Target, a DUF4326 domain-containing protein: MKPDITVVNKHHKAVGEYIGRGSPLGNPIPINNEIGDTRTVVIAKYKVWLDQKIADEDPVVCNELNRLAHIVMQDKPLRLVCYCKPQACHGDVIRAVLLKALKDLK

Starting binder, a nanobody: QVQLQESGGGLVQAGGSLRLSCAASGHTSIIGSVGWFRQAPGKEREFVGAIRFFGGITSYADSVKDRFTISRDNAKNTVYLEMNNLKPEDTAVYYCAAGDGLFGLRGEESDYIYWGQGTQVTVSS

The predicted pose of the binder on its target:
């Protein structure tokens, strides 16, 4: 009934779909401490990046988002695995995009 | 599973219009996109256009751009193909097909899992 999507830290659980560096949805935007970039700013830049990839219909990003959405569409829990939780991370952006897409599907 | 049923085909004069319907039934909650394909006698089946349910984004083959429009009625689980200014070369069996992709527009047959039986469209000169 309700989509079950959570972002989990890889060190705590190995089971799930990896979204970190090297994966199609990995955050390409580094934190630049020299100019005062915060985690919040980097995550906001990731959202812009992801929205642009979706708008461009980038096959790598869109195919991976579809693969993740299909897990939830089968009423299975989706665990987005990264290294950053409990801190906010790009996984929260991915979760929001998937939840919105699944809501608009209905 | 998902069942698709096309309707609205028939004979029409060149320059005329026709609206095809693709009604979906069964486990429709897993459908993320619908594509339209067509196959003329002696030719390979070709992409006509598609709609992605997330965002309502449509795309069309160049040969039908500006003449064909795809729309969706969520309440009826139905996708429409509105064909205007029809030409004899539009004569074909038209198929609707459904895939589970929510992101990216899909013009490849391999992206679609469920297929309708087809409806004949014949455009006379």

The site is a mostly helical surface of the target. At the start, the nanobody's CDR3 loop lies against target residues including I54, N66, H70 and M73, while CDR2 meets the helix bearing K100, A101, D104 and L105. Numbering runs sequentially along each chain, without an antibody scheme. All structures and binding effects are computed estimates that no experiment has tested.

Mutations are always in the nanobody. Each mutant is made from and compared with the reference, the best design so far.

Q: CDR3 residue F103 nestles among target I54, C62, L65, N66, V97, L98 and A101, and its backbone hydrogen-bonds to N66. What follows from F to V at position 103?

A: A predicted loss, with no reliable placement on the target. Valine is hydrophobic but probably too small to fill this largely nonpolar pocket.

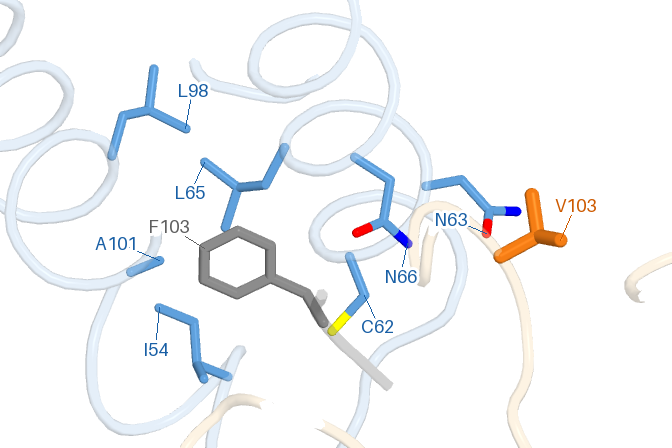
F to V at 103, overlaid on the reference pose near target I54, L65 and L98, with the old side chain gray, the new orange and target residues blue. The close-ups each come from a single predicted structure, whose polar contacts are dashed; the text goes by what most predictions agree on, which may be fewer bonds.

Q: S29, in CDR1, only grazes target M73 and L105. How does S to W at position 29 fare?

A: It ranks about level, so serine stays. The mutant's pose is uncertain, leaving no evidence that the large ring finds a partner.

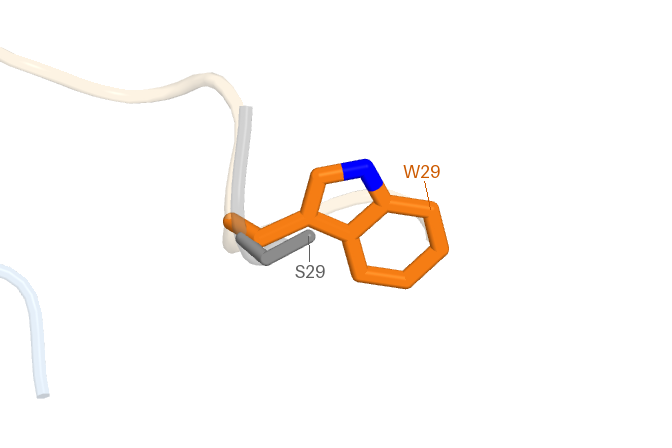
S to W at 29, with no target residue near enough to draw.

Q: What about F to N at position 103, replacing the ring in the target's I54/L65/L98 pocket?

A: The mutant is a poorer predicted binder and has no dependable pose. A small polar amide is likely a bad match for these hydrocarbon side chains.

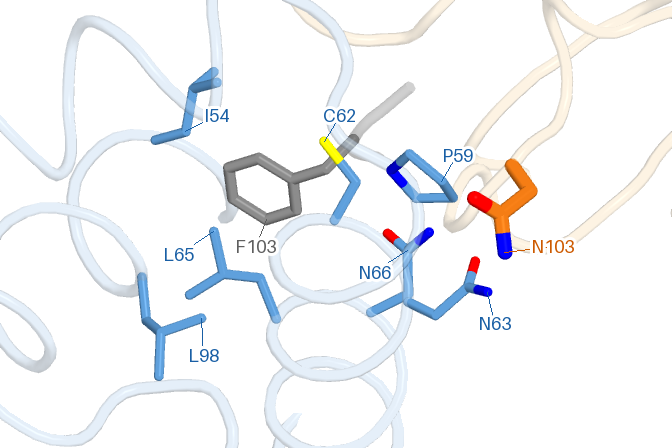
F to N at 103, overlaid on the reference pose near target I54, L65 and L98.

Q: F54, in CDR2, rests on target K100, A101 and D104. Binder L102 touches target M73 and L105, with a backbone hydrogen bond to N66. What do F to Y at position 54 and L to N at position 102 do together?

A: The pair ranks lower, and its placement is unclear. Both mutations add polarity at the interface, but their effects cannot be separated.

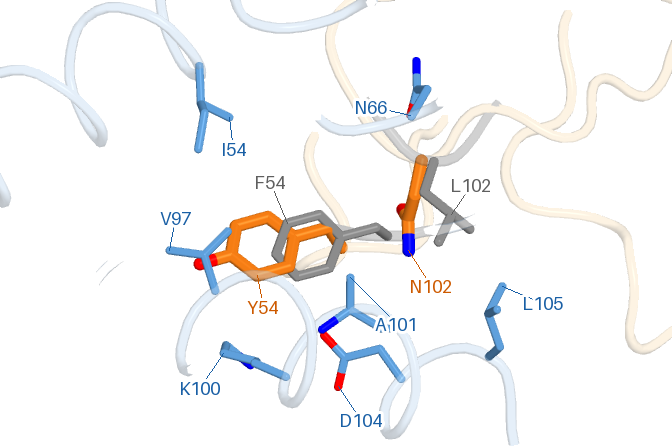
F to Y at 54 and L to N at 102, near target N66, K100, A101 and D104.

Q: S29 lies at the fringe of target M73 and L105. What comes of S to Y at position 29?

A: Predicted binding is essentially unchanged, and serine stays. Tyrosine skims the same residues, while binder D100 loses its packing and backbone bond with target H70. With tryptophan also neutral, position 29 seems peripheral.

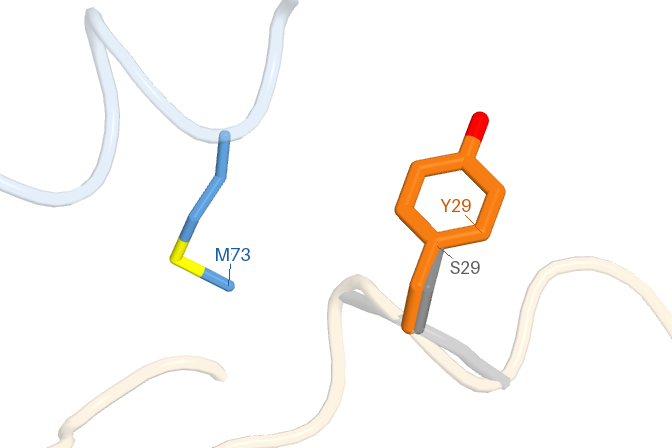
S to Y at 29, beside target M73.

Q: S33, in CDR1, has no lasting target contact, while binder L102 meets target N66, M73 and L105. How do S to A at position 33 and L to V at position 102 fare?

A: They give a predicted gain and become the reference. A33 makes no steady contact either, and V102 keeps N66 and M73 but releases target L105. Framework residues R72 and N74 gain hydrogen bonds to the backbone of target D104 and K106, respectively, while binder D100 loses a hydrogen bond to H70. The nanobody may sit slightly differently, though neither mutation can be credited alone.

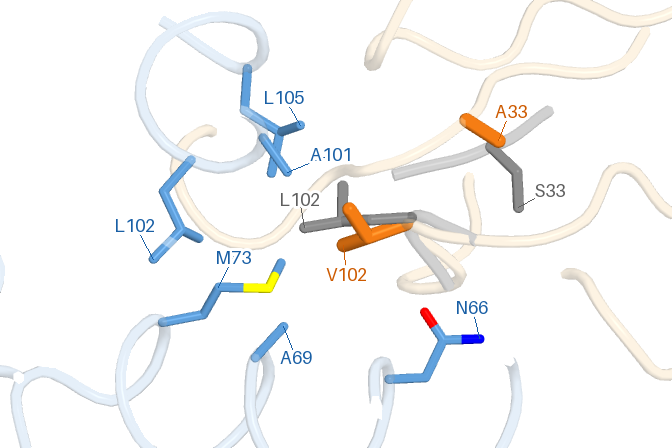
L to V at 102 and S to A at 33, near target N66, M73 and L105.

Q: Binder I30 brushes target M73, D100 lies against target H70 with a backbone bond, and F103 fills the pocket. What follows from I to Y at position 30, D to H at position 100 and F to L at position 103?

A: A large predicted loss, without a trustworthy pose. Losing the aromatic ring is a plausible cause, given the single mutants at 103, but the other mutations may contribute.

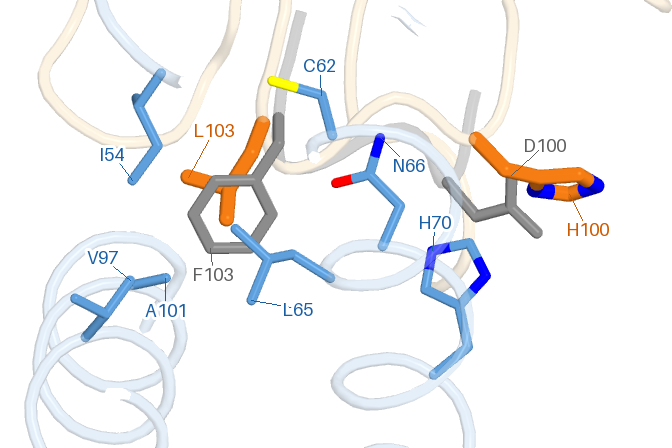
F to L at 103 and D to H at 100, near target I54, L65 and H70.

Q: G101, in CDR3, makes only glancing contact with target N66 and H70. What does G to N at position 101 do?

A: This mutant is a better predicted binder and becomes the reference. N101 settles against target N66, probably supplying polar contact surface that glycine lacks.

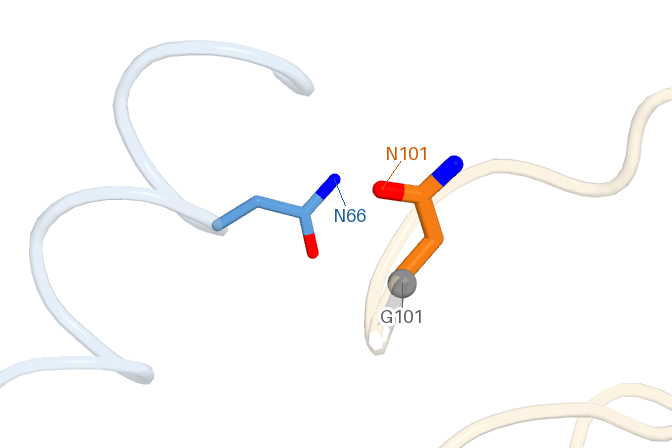
G to N at 101, beside target N66.

Q: Binder R52 grazes target I54, while the backbones of binder G55 and L105 hydrogen-bond to target D104 and E57, respectively. What happens with R to S at position 52, G to D at position 55 and L to I at position 105?

A: The mutant ranks lower. S52 and D55 make no steady contact, and I105 only skims E57. Binder F54 loses target K100 and D104, and R72 loses its bond to D104, although binder D100 and N101 gain hydrogen bonds to H70. Repulsion between the new aspartate and target D104 is one possible, unisolated cause.

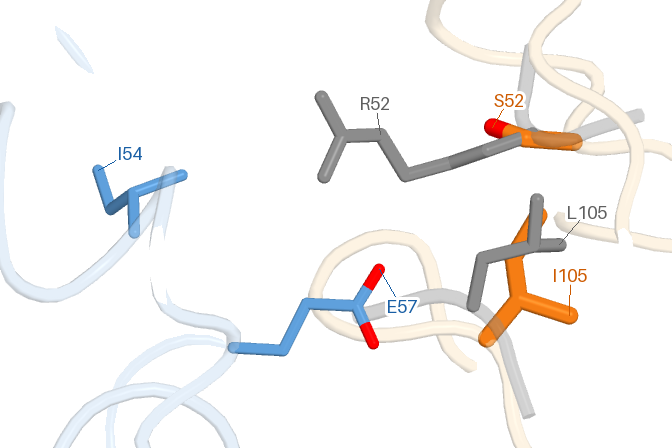
L to I at 105 and R to S at 52, near target I54 and E57.

Q: I31, in CDR1, lightly touches target L105, and binder V102 contacts target N66 and M73. How do I to K at position 31 and V to T at position 102 compare?

A: They rank far lower, with no reliable pose. A charge beside the target's leucine may be costly, but the threonine's share is unknown.

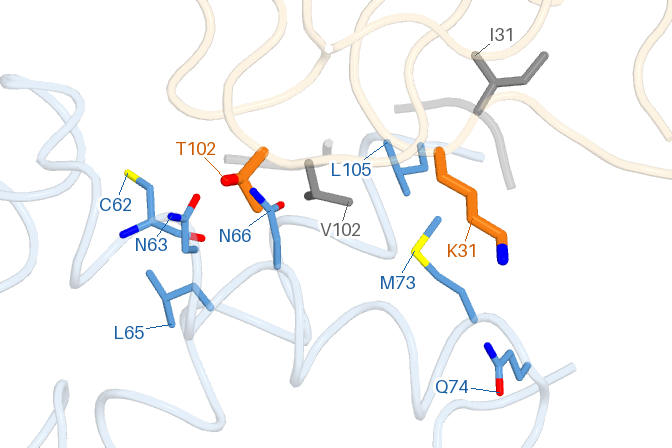
V to T at 102 and I to K at 31, overlaid on the reference pose near target N66, M73 and L105.

Q: Binder L105 hydrogen-bonds through its backbone to target E57. What is the effect of L to P at position 105?

A: A predicted gain, and proline is carried forward. It leans against E57 instead of bonding to it, while binder F54 loses target D104 and F103 loses A101. These contacts do not explain the gain; proline may favor a useful loop shape.

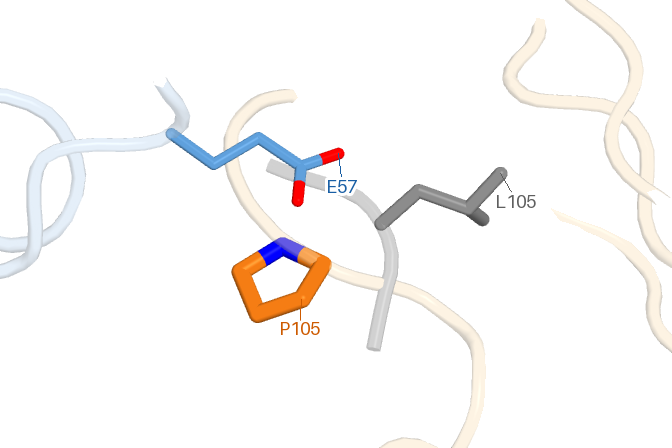
L to P at 105, beside target E57.

Q: The backbone of binder D100 bonds to target H70, and F103 occupies the pocket. What results from D to T at position 100 with F to K at position 103?

A: The mutant is a much poorer predicted binder, with an uncertain pose. Burying lysine's charge among nonpolar residues is probably expensive, though threonine is not tested alone.

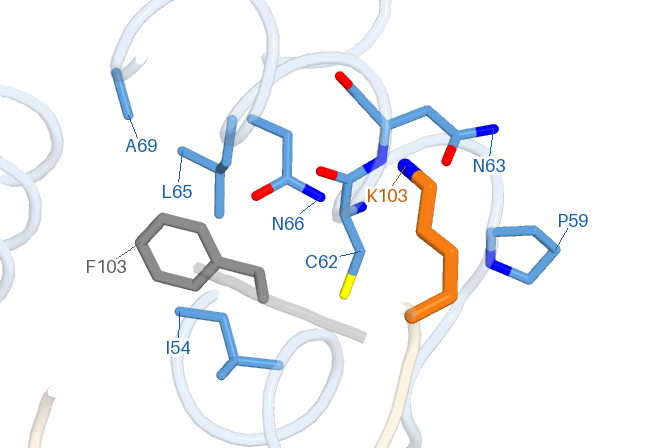
F to K at 103, overlaid on the reference pose near target I54, L65 and N66.

Q: Binder I30 grazes target M73, N101 rests on target N66, and F103 sits in the pocket. What about I to T at position 30, N to H at position 101 and F to D at position 103?

A: The predicted loss is large, and no clear pose emerges. A carboxylate would likely shed its water here without compensation, although the blame may be shared.

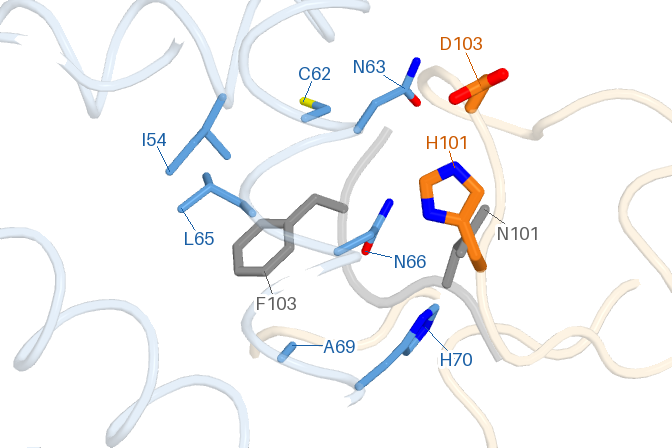
F to D at 103 and N to H at 101, overlaid on the reference pose near target L65, N66 and H70.

Q: With binder D100 at target H70 and F103 in the pocket, how do D to K at position 100 and F to R at position 103 fare?

A: They rank far lower and cannot be placed reliably. Arginine's flat but charged tip seems no substitute for phenylalanine, and the charge reversal at 100 may add to the cost.

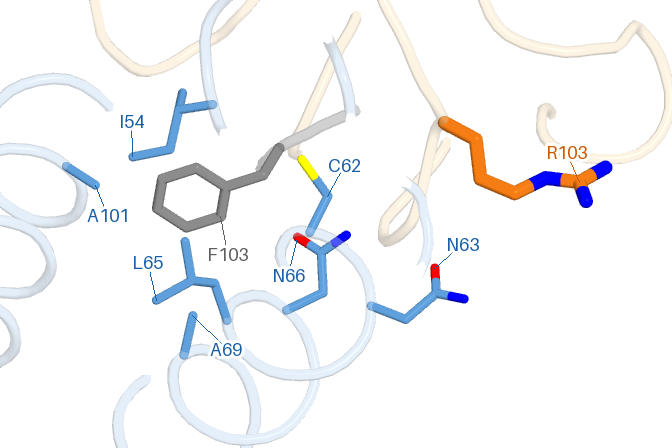
F to R at 103, overlaid on the reference pose near target I54, L65 and A101.

Q: F53, in CDR2, lies against target L105. What does F to Y at position 53 change?

A: Predicted binding holds about steady, so phenylalanine stays. Tyrosine keeps the same contact, suggesting that the ring does the work and the hydroxyl adds little.

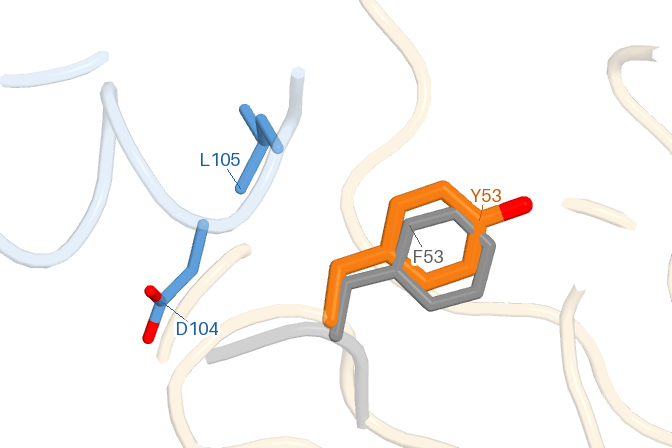
F to Y at 53, near target D104 and L105.

Q: G32, in CDR1, sits just within reach of target L105. What follows from G to E at position 32?

A: A large predicted loss. E32 presses on target M73 and L105, and binder D100 gains packing with H70, but binder G55 and R72 lose their hydrogen bonds to the target's D104/L105 end. A long, charged side chain on this nonpolar patch probably displaces the nanobody.

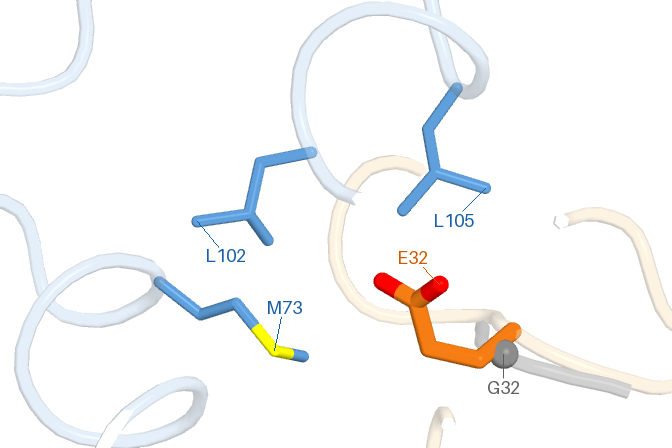
G to E at 32, near target M73, L102 and L105.

Q: At that same lightly touching glycine beside target L105, what does G to A at position 32 do?

A: The mutant ranks higher and becomes the reference. A32 fits against target L105, though binder V102 loses M73. A methyl group apparently suits a gap that glutamate crowds.

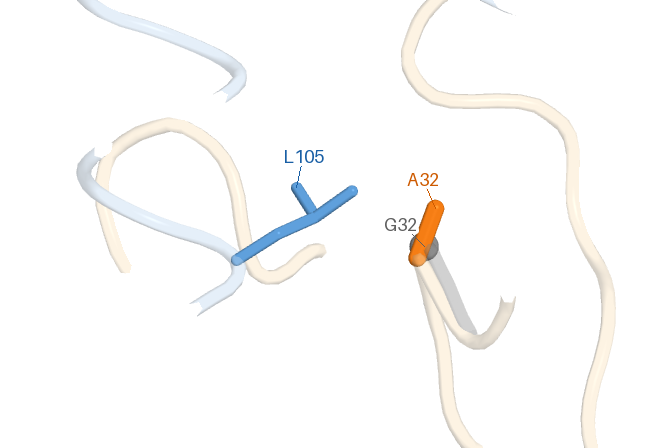
G to A at 32, beside target L105.

Q: Binder G55 has a backbone bond to target D104, V102 contacts target N66 and L105, and R106 has no steady partner. What comes of G to R at position 55, V to N at position 102 and R to T at position 106?

A: The mutant is a better predicted binder, and all three mutations are kept. R55 retains the D104 bond and adds a salt bridge to target D51. N102 keeps its backbone bond to N66 and meets target A101, while T106 has no steady contact. Binder F54 gains target V97 and F103 regains A101, but A32 loses target L105. The salt bridge is an attractive explanation, though not isolated. Asparagine at 102 also appears in an earlier losing pair, so context evidently matters.

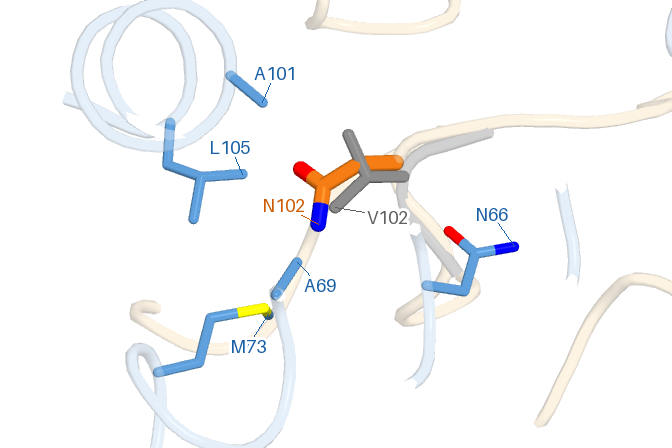
V to N at 102, near target N66, A101 and L105.

Q: Binder P105 rests on target E57. How does P to R at position 105 fare?

A: It ranks about the same, and proline stays. Arginine only brushes E57, forming no salt bridge despite the opposite charges. Its parity with proline suggests that rigidity is not the only way to suit this position.

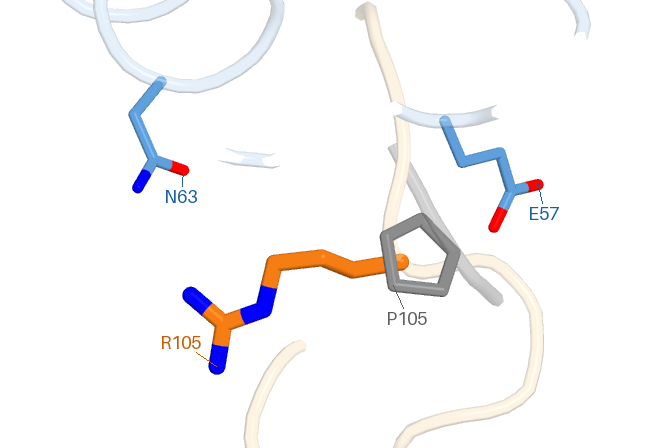
P to R at 105, near target E57 and N63.

The best design overall is a far better predicted binder than the start, with a confidently modeled interface. It carries A32, A33, R55, N101, N102, P105 and T106.

Final sequence: QVQLQESGGGLVQAGGSLRLSCAASGHTSIIAAVGWFRQAPGKEREFVGAIRFFRGITSYADSVKDRFTISRDNAKNTVYLEMNNLKPEDTAVYYCAAGDNNFGPTGEESDYIYWGQGTQVTVSS

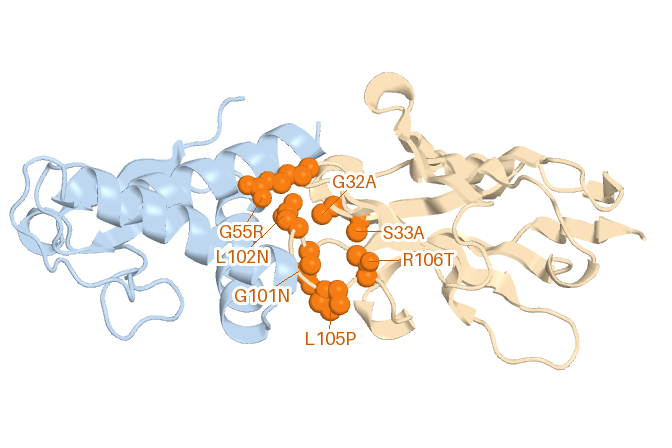
The final complex, with the target pale blue, the nanobody pale orange and side chains that differ from the start as orange spheres.

Above all, the predictions favor phenylalanine at binder position 103, in the target pocket lined by I54, C62, L65, V97, L98 and A101. Around it, they favor binder backbone bonds from 102 and 103 to target N66 and from 100 to H70, with asparagine at 101 meeting both target residues. Position 102 appears in improved designs as either valine or asparagine.

On the neighboring target helix, the models favor aromatic rings at binder 53, against L105, and 54, against V97, K100 and A101. Binder R55 reaches target D51, and framework R72 bonds to the backbone of target D104 and L105. Alanine suits binder position 32, proline or arginine serves at 105, and aromatic bulk at 29 brings no predicted benefit.

The predictions argue against glutamate at 32 and against smaller, polar or charged replacements at 103. Aspartate at 55 and lysine at 31 are also suspect, although each is seen only alongside other mutations.